The starting design is a nanobody that sits against a largely helical surface of a flavin reductase from Micromonosporaceae.

Target sequence: MTEGTEHLPARPSWDCRVCAQPWPCPPARETLGRGHNRMDLAVKMWDYLEEAARDMPQVPAPELFDRFLRWTQ

Starting nanobody: EVQLLESGGGEVQPGGSLRLSCAASGFTIGRSSVSWYRQAPGKQREWVSTILIPGITLYAESVKGRFTISRDNAKNTLYLQMSSLRAEDTAVYYCAKWSIEPIGPRQIFFKDYWGQGTLVTVKP

Predicted starting complex, target first:
């Protein structure tokens, strides 16, 4: 799915490069969800969470978990 | 199988220091995201600090600069070094582990594991 590559995060803000919403934005979630099974998606999103924590150390960890992981259920 | 056991709580004067420990079993602490939370009487449980698998540390604004989270992988233990303690830090402190667990072939579930807590009292 090449459409997911358009909705990628800008760093260090982690806003979507296309729609400027906090990444993963709804279109990015759609593409990521189609491209992976639930366990692989959760592992991949955990890796993104850790990269985001490096860029945004002021954001509370529970907020990062909600933003990056909870939607993968 | 996963167990978390907090210790090191006690009574302390304002401005004092304490070090909390969380002994982990049933998982490897250096390969997990682990956190400290606290709950004061009559209040909601509040996130304090997290250490992520690669070692990134995150802190609630209310404790930044006063508390330090760390781990000792050889002892499988999580720590919280608390300094410059204030009356509002009085709470039961819990360590926690967040996990992703499969519940079916294509379904996952987030599961939290919690210790029993250790009481920290900062005298007024």
């Amino acid at each position: 799915m090449t459409e997911g590559t358009e909705h990628l995060p800008a760093r260090p803000s982690w806003d979507c490069r296309v729609c400027a919403q906090p990444w993963p934005c709804p279109p990015a979630r759609e593409t990521l969800g189609r491209g992976h099974n639930r366990m692989d998606l959760a592992v991949k999103m955990w890796d993104y969470l850790e990269e985001a924590a490096r860029d945004m150390p002021q954001v509370p960890a529970p907020e990062l978990f909600d933003r990056f992981l909870r939607w993968t259920q | 199988e996963v167990q978390l056991l907090e210790s090191g709580g006690g009574e302390v004067q304002p401005g004092g220091s304490l070090r909390l420990s969380c002994a982990a079993s049933g998982f490897t602490i250096g390969r997990s995201s682990v956190s400290w939370y606290r709950q004061a009487p009559g209040k909601q449980r509040e996130w304090v600090s997290t250490i992520l698998i690669p070692g990134i540390t995150l802190y609630a604004e209310s404790v930044k600069g006063r508390f330090t989270i760390s781990r000792d992988n050889a002892k499988n233990t999580l720590y919280l070094q608390m300094s410059s303690l204030r009356a509002e830090d009085t709470a039961v402190y819990y360590c926690a582990k967040w996990s992703i667990e499969p519940i079916g072939p294509r379904q996952i579930f987030f599961k939290d594991y919690w210790g029993q807590g250790t009481l920290v009292t900062v005298k007024p």

Residues are numbered sequentially along each chain, not by an antibody scheme. The binder's CDR1 meets target Trp46, while CDR2 lies along the target from Leu49 to Ala61. Framework Trp47 rests on target Pro60, Ala61 and Pro62, and CDR3 reaches from target Arg38 and Met39 across to Phe65, Leu69 and Gln73. All structures and outcomes here come from a structural model, so they are plausible predictions that no experiment has checked. Each trial mutates the baseline, meaning the best design so far, and is compared with it.

What happens on changing the binder's phenylalanine 109 to glutamate? This CDR3 residue has no steady contact with the target. Predicted binding is far stronger, and the mutation enters the baseline. Glu109 only grazes target Gln73, but binder Trp98 now reaches target Trp46 and Leu69. The benefit may be indirect, with a polar side chain suiting this spot and letting the loop settle differently.

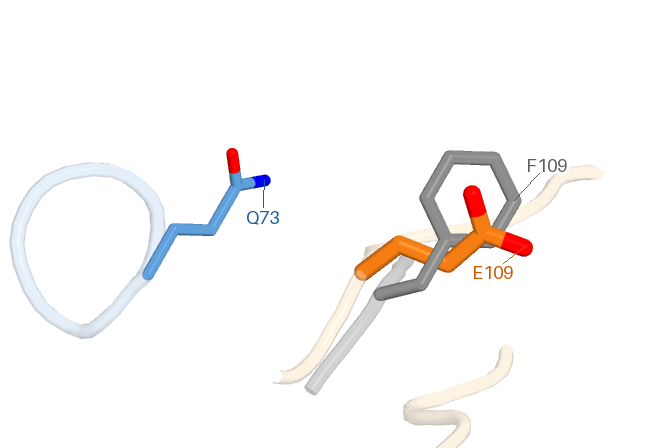
Phenylalanine 109 to glutamate beside target Gln73, with the old side chain in gray, the new one in orange and target residues in blue. These views use one predicted model apiece and draw its polar contacts as dashes; the discussion ignores those that don't recur across predictions.

How does leucine 52 to tyrosine fare? In CDR2, Leu52 lies against target Leu49 and Glu50. The variant is predicted to bind far worse. The nanobody shifts position, Tyr52 finds no steady partner, and binder Trp98 loses target Trp46 and Leu69. The long, rigid ring probably does not fit the space that leucine fills.

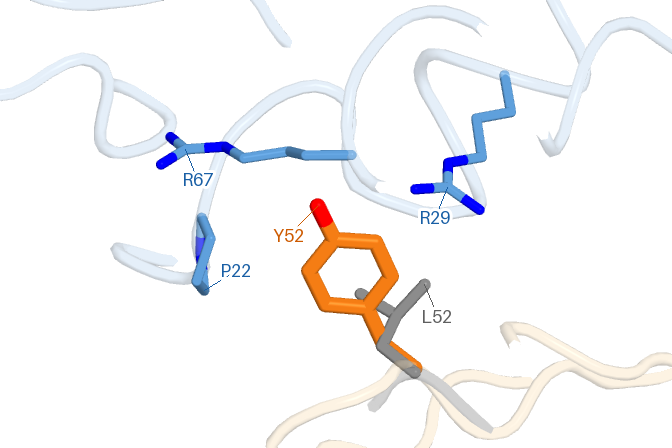
Leucine 52 to tyrosine, with the earlier binder overlaid on the variant and target Pro22, Arg29 and Arg67 drawn.

What does serine 33 to histidine do? Ser33 is where CDR1 touches target Trp46. This design comes out behind in the prediction. His33 hydrogen-bonds to Trp46 and also touches target Glu50, while binder Trp98 gains target Ala61 and loses Leu69. That rearrangement may cost more than the hydrogen bond returns.

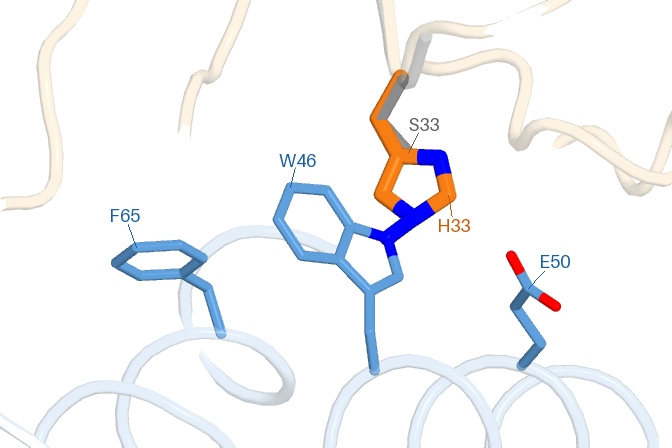
Serine 33 to histidine among target Trp46, Glu50 and Phe65.

What if leucine 52 to tryptophan comes with tryptophan 98 to leucine? Leu52 contacts target Leu49 and Glu50, and Trp98 in CDR3 contacts target Trp46, Phe65 and Leu69. The modelled interface deteriorates sharply, leaving no reliable placement for the nanobody. Crowding at position 52 would agree with the tyrosine result, though the trial cannot separate the two mutations.

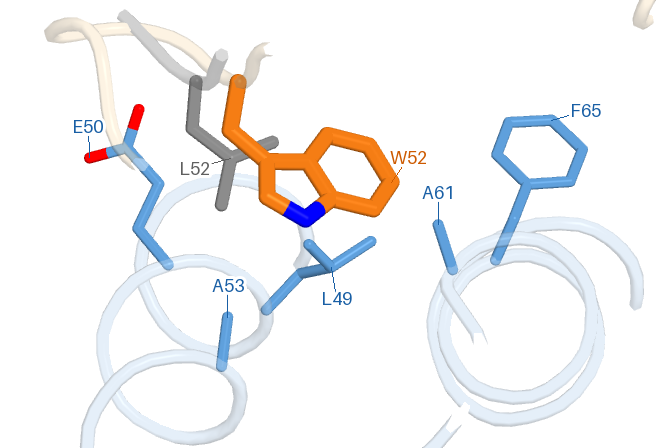
Leucine 52 to tryptophan, with target Leu49, Glu50, Ala53, Ala61 and Phe65.

Does arginine 106 to tryptophan make a difference? Arg106, in CDR3, only brushes target Arg38. Predicted binding is weaker. Trp106 makes the same glancing contact, so the contacts do not explain the decline.

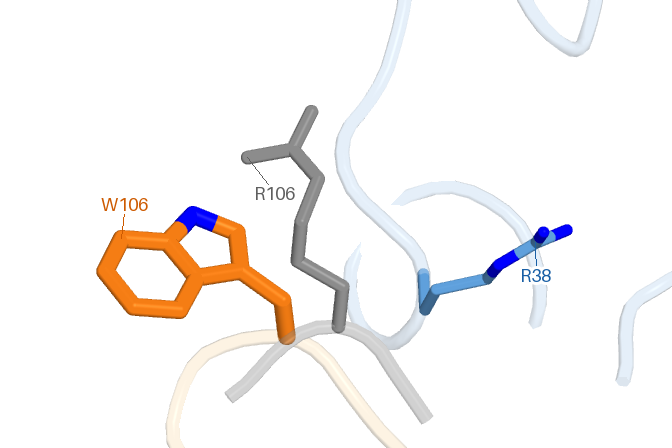
Arginine 106 to tryptophan near target Arg38.

How do serine 33 to isoleucine and phenylalanine 110 to asparagine fare together? Ser33 touches target Trp46, and Phe110 in CDR3 lies against target Leu69, Arg70 and Gln73. The pair is predicted to bind far worse, and its position on the target becomes uncertain. Replacing a broad nonpolar ring with a small amide is a plausible cause, but isoleucine may contribute too.

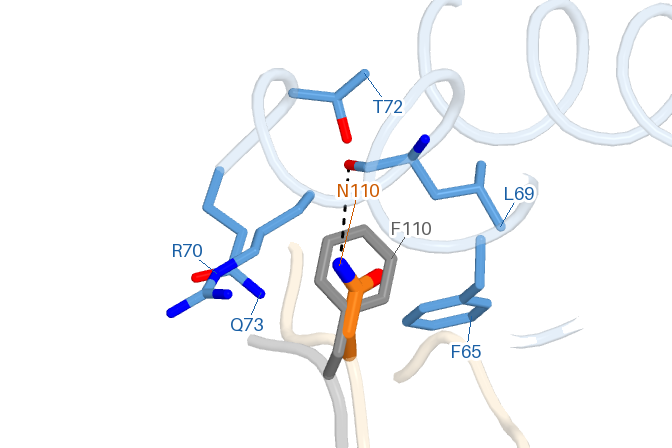
Phenylalanine 110 to asparagine, with target Phe65, Leu69, Arg70, Thr72 and Gln73.

What follows from leucine 58 to isoleucine with glutamine 107 to arginine? Leu58 in CDR2 rests on target Ala53, Pro57 and Ala61, whereas Gln107 in CDR3 has no consistent partner. The variant falls far behind in the prediction, with no dependable bound arrangement. Isoleucine branches closer to the backbone and may fit poorly, or the added positive charge may be unfavorable. Neither is tested alone.

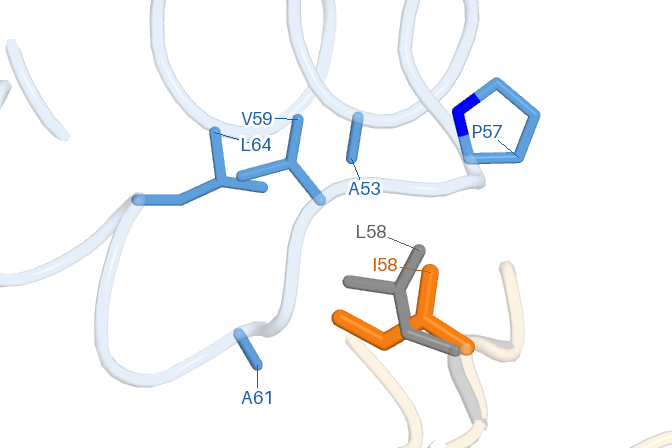
Leucine 58 to isoleucine, overlaid on the earlier design, with target Ala53, Pro57, Val59, Ala61 and Leu64.

What is the effect of isoleucine 100 to proline? This CDR3 side chain nestles against target Met39, Ala42 and Trp46. Predicted binding is much weaker, and the nanobody cannot be placed with confidence. Proline restricts the backbone and offers less nonpolar reach, so it could disturb both the loop's shape and its fit to this hydrophobic patch.

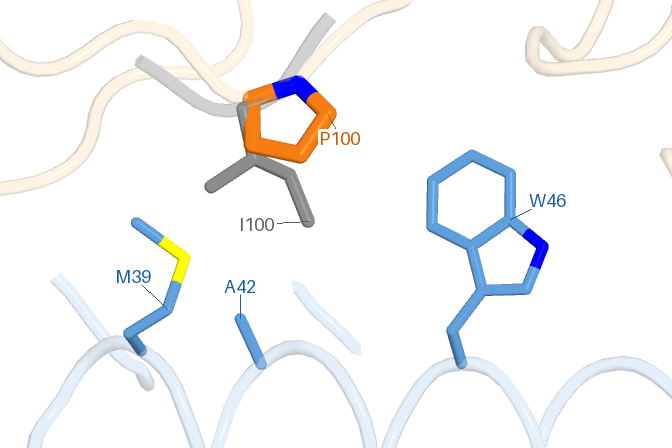
Isoleucine 100 to proline beside target Met39, Ala42 and Trp46.

Where does isoleucine 53 to leucine leave the design? Ile53 in CDR2 makes only faint contact with target Glu50. Predicted binding is about the same, so the baseline stays. Leu53 settles against Glu50 as binder Pro54 loses that contact, and binder Arg31 gains contact with target Trp46 and a salt bridge to target Asp47. New contacts need not add up to a net gain.

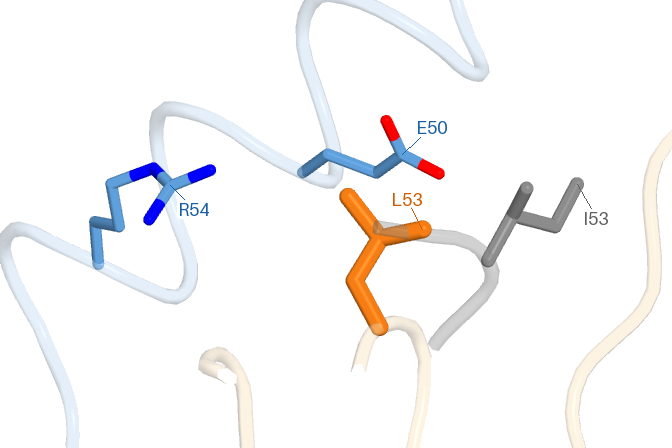
Isoleucine 53 to leucine near target Glu50 and Arg54.

What about serine 33 to methionine, at the contact with target Trp46? The design comes out level in the prediction and is not kept. Met33 reaches target Leu49 as well as Trp46, while binder Ile56 loses a contact with target Glu50. There seems to be room for a longer side chain, so size alone is unlikely to explain the histidine result.

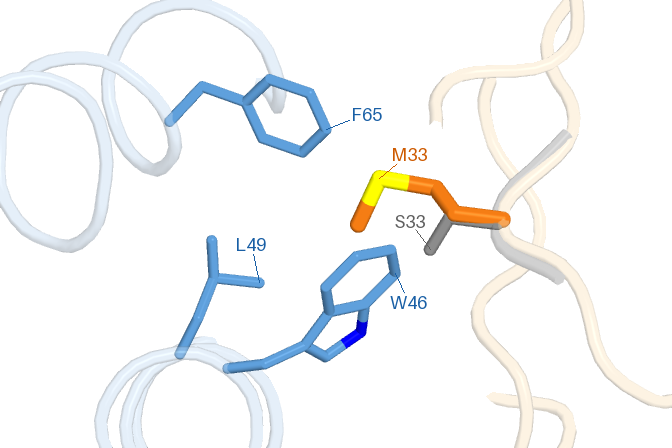
Serine 33 to methionine among target Trp46, Leu49 and Phe65.

How does the interface respond to proline 54 to serine? In CDR2, Pro54 leans on target Glu50. The variant is predicted to bind better and becomes the baseline, carrying Glu109 with it. Ser54 hydrogen-bonds to Glu50 through both its side chain and its backbone, and the backbone of binder Ile53 joins in. Proline lacks a backbone NH and a hydroxyl, so serine probably suits the carboxylate by supplying both. This appears to outweigh the contacts lost between binder Ile56 and target Glu50, and between binder Leu58 and target Ala53.

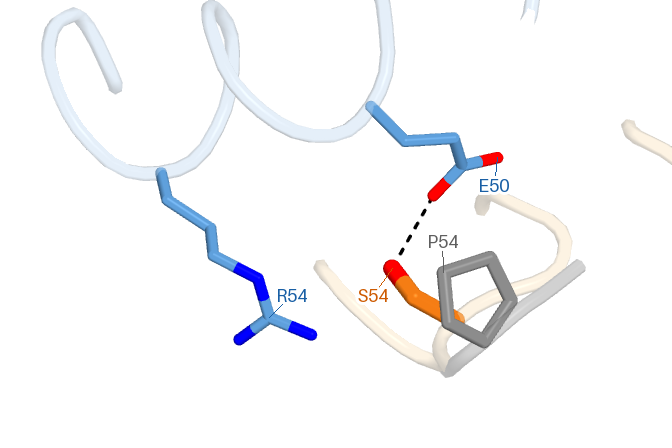
Proline 54 to serine beside target Glu50 and Arg54.

What comes of pairing serine 33 to phenylalanine with tryptophan 98 to isoleucine? Both old residues touch target Trp46, and Trp98 also meets target Phe65. Predicted binding hardly changes, and the baseline stands. Phe33 covers target Trp46 and Leu49, Ile98 keeps only Phe65, and the backbone of binder Phe110 gains a hydrogen bond to target Gln73. Added bulk at one position may offset its loss at the other.

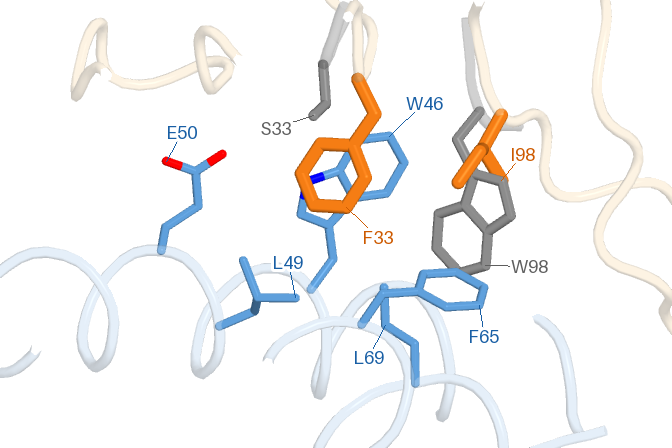
Serine 33 to phenylalanine and tryptophan 98 to isoleucine, with target Trp46, Leu49, Glu50, Phe65 and Leu69.

What does phenylalanine 110 to arginine bring? The ring sits against target Leu69, Arg70 and Gln73. The modelled interface deteriorates greatly, and no trustworthy placement remains. Arginine probably sacrifices nonpolar contact while bringing positive charge close to target Arg70. This single mutation also strengthens the suspicion that losing the ring mattered in the asparagine trial.

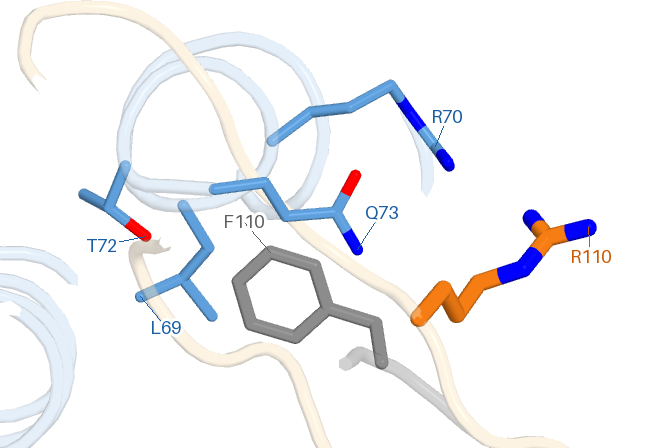
Phenylalanine 110 to arginine, overlaid on the earlier design, with target Leu69, Arg70, Thr72 and Gln73.

How does arginine 106 to glycine compare? Arg106 still just skims target Arg38. The prediction is essentially unchanged, and the mutation is not carried forward. Gly106 forms a hydrogen bond with Arg38, backbone to backbone. Removing the side chain at little cost suggests that the binder's arginine contributes little.

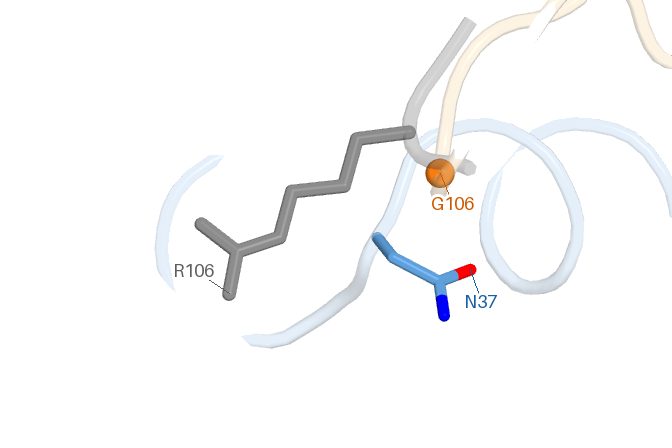
Arginine 106 to glycine near target Asn37.

What happens when serine 33 to alanine accompanies arginine 106 to asparagine? Ser33 rests on target Trp46, and Arg106 lightly touches target Arg38. This design comes out ahead in the prediction, and both mutations join the baseline. Ala33 keeps the Trp46 contact. Asn106 lies against target Asn37 and Arg38 and hydrogen-bonds to the backbone of Arg38, while binder Ile108 picks up target Gln73. A short, neutral amide may suit this edge better than a long, positive side chain, and alanine may suit the tryptophan ring, but neither mutation can be credited alone.

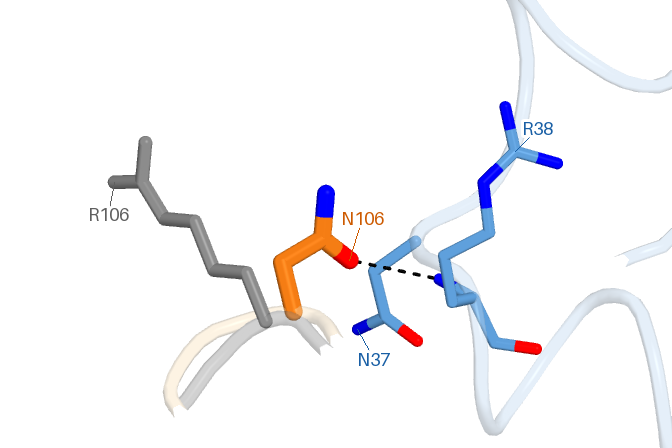
Arginine 106 to asparagine beside target Asn37 and Arg38.

Does isoleucine 56 to valine matter? In CDR2, Ile56 contacts target Ala53 and Arg54. The variant is predicted to bind about equally well, so isoleucine stays. Val56 keeps the same partners, suggesting that the extra carbon adds little.

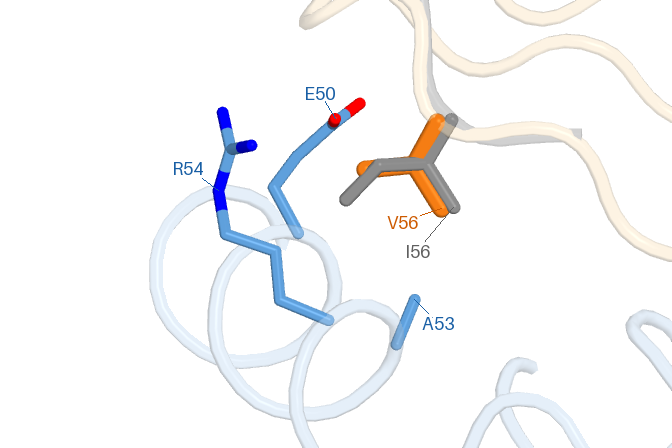
Isoleucine 56 to valine, with target Glu50, Ala53 and Arg54.

The best design overall combines phenylalanine 109 to glutamate, proline 54 to serine, serine 33 to alanine and arginine 106 to asparagine. It is predicted to bind far better than the start, and its interface is modelled with confidence.

Final nanobody: EVQLLESGGGEVQPGGSLRLSCAASGFTIGRSAVSWYRQAPGKQREWVSTILISGITLYAESVKGRFTISRDNAKNTLYLQMSSLRAEDTAVYYCAKWSIEPIGPNQIEFKDYWGQGTLVTVKP

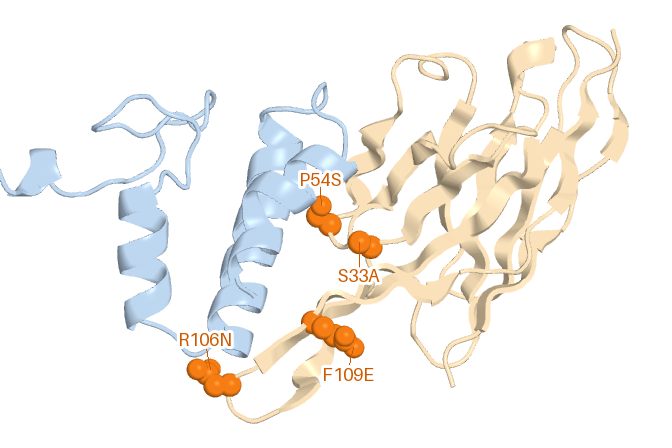
The whole final complex, with the target in pale blue, the binder in pale orange and side chains that differ from the start as orange spheres.

The predictions favor a binder that covers this target's helices with well-fitted nonpolar side chains. The clearest cases are Leu52 against target Leu49 and Glu50, Ile100 against target Met39, Ala42 and Trp46, and Phe110 against target Leu69 and Gln73. Binder Trp47 and Leu58 extend that surface around target Ala61, Trp98 covers target Phe65, and Pro102 and Ile108 meet target Met39, though no trial isolates their contributions.

Around that core, the predictions favor polar residues: a hydrogen-bond donor such as serine at binder position 54 for target Glu50, glutamate over phenylalanine at 109, and asparagine at 106 when paired with alanine at 33. Position 33 also tolerates methionine, 53 leucine and 56 valine. The predictions disfavor large aromatic rings at 52, proline at 100, loss of the ring at 110, histidine at 33, tryptophan at 106, and isoleucine at 58 combined with arginine at 107.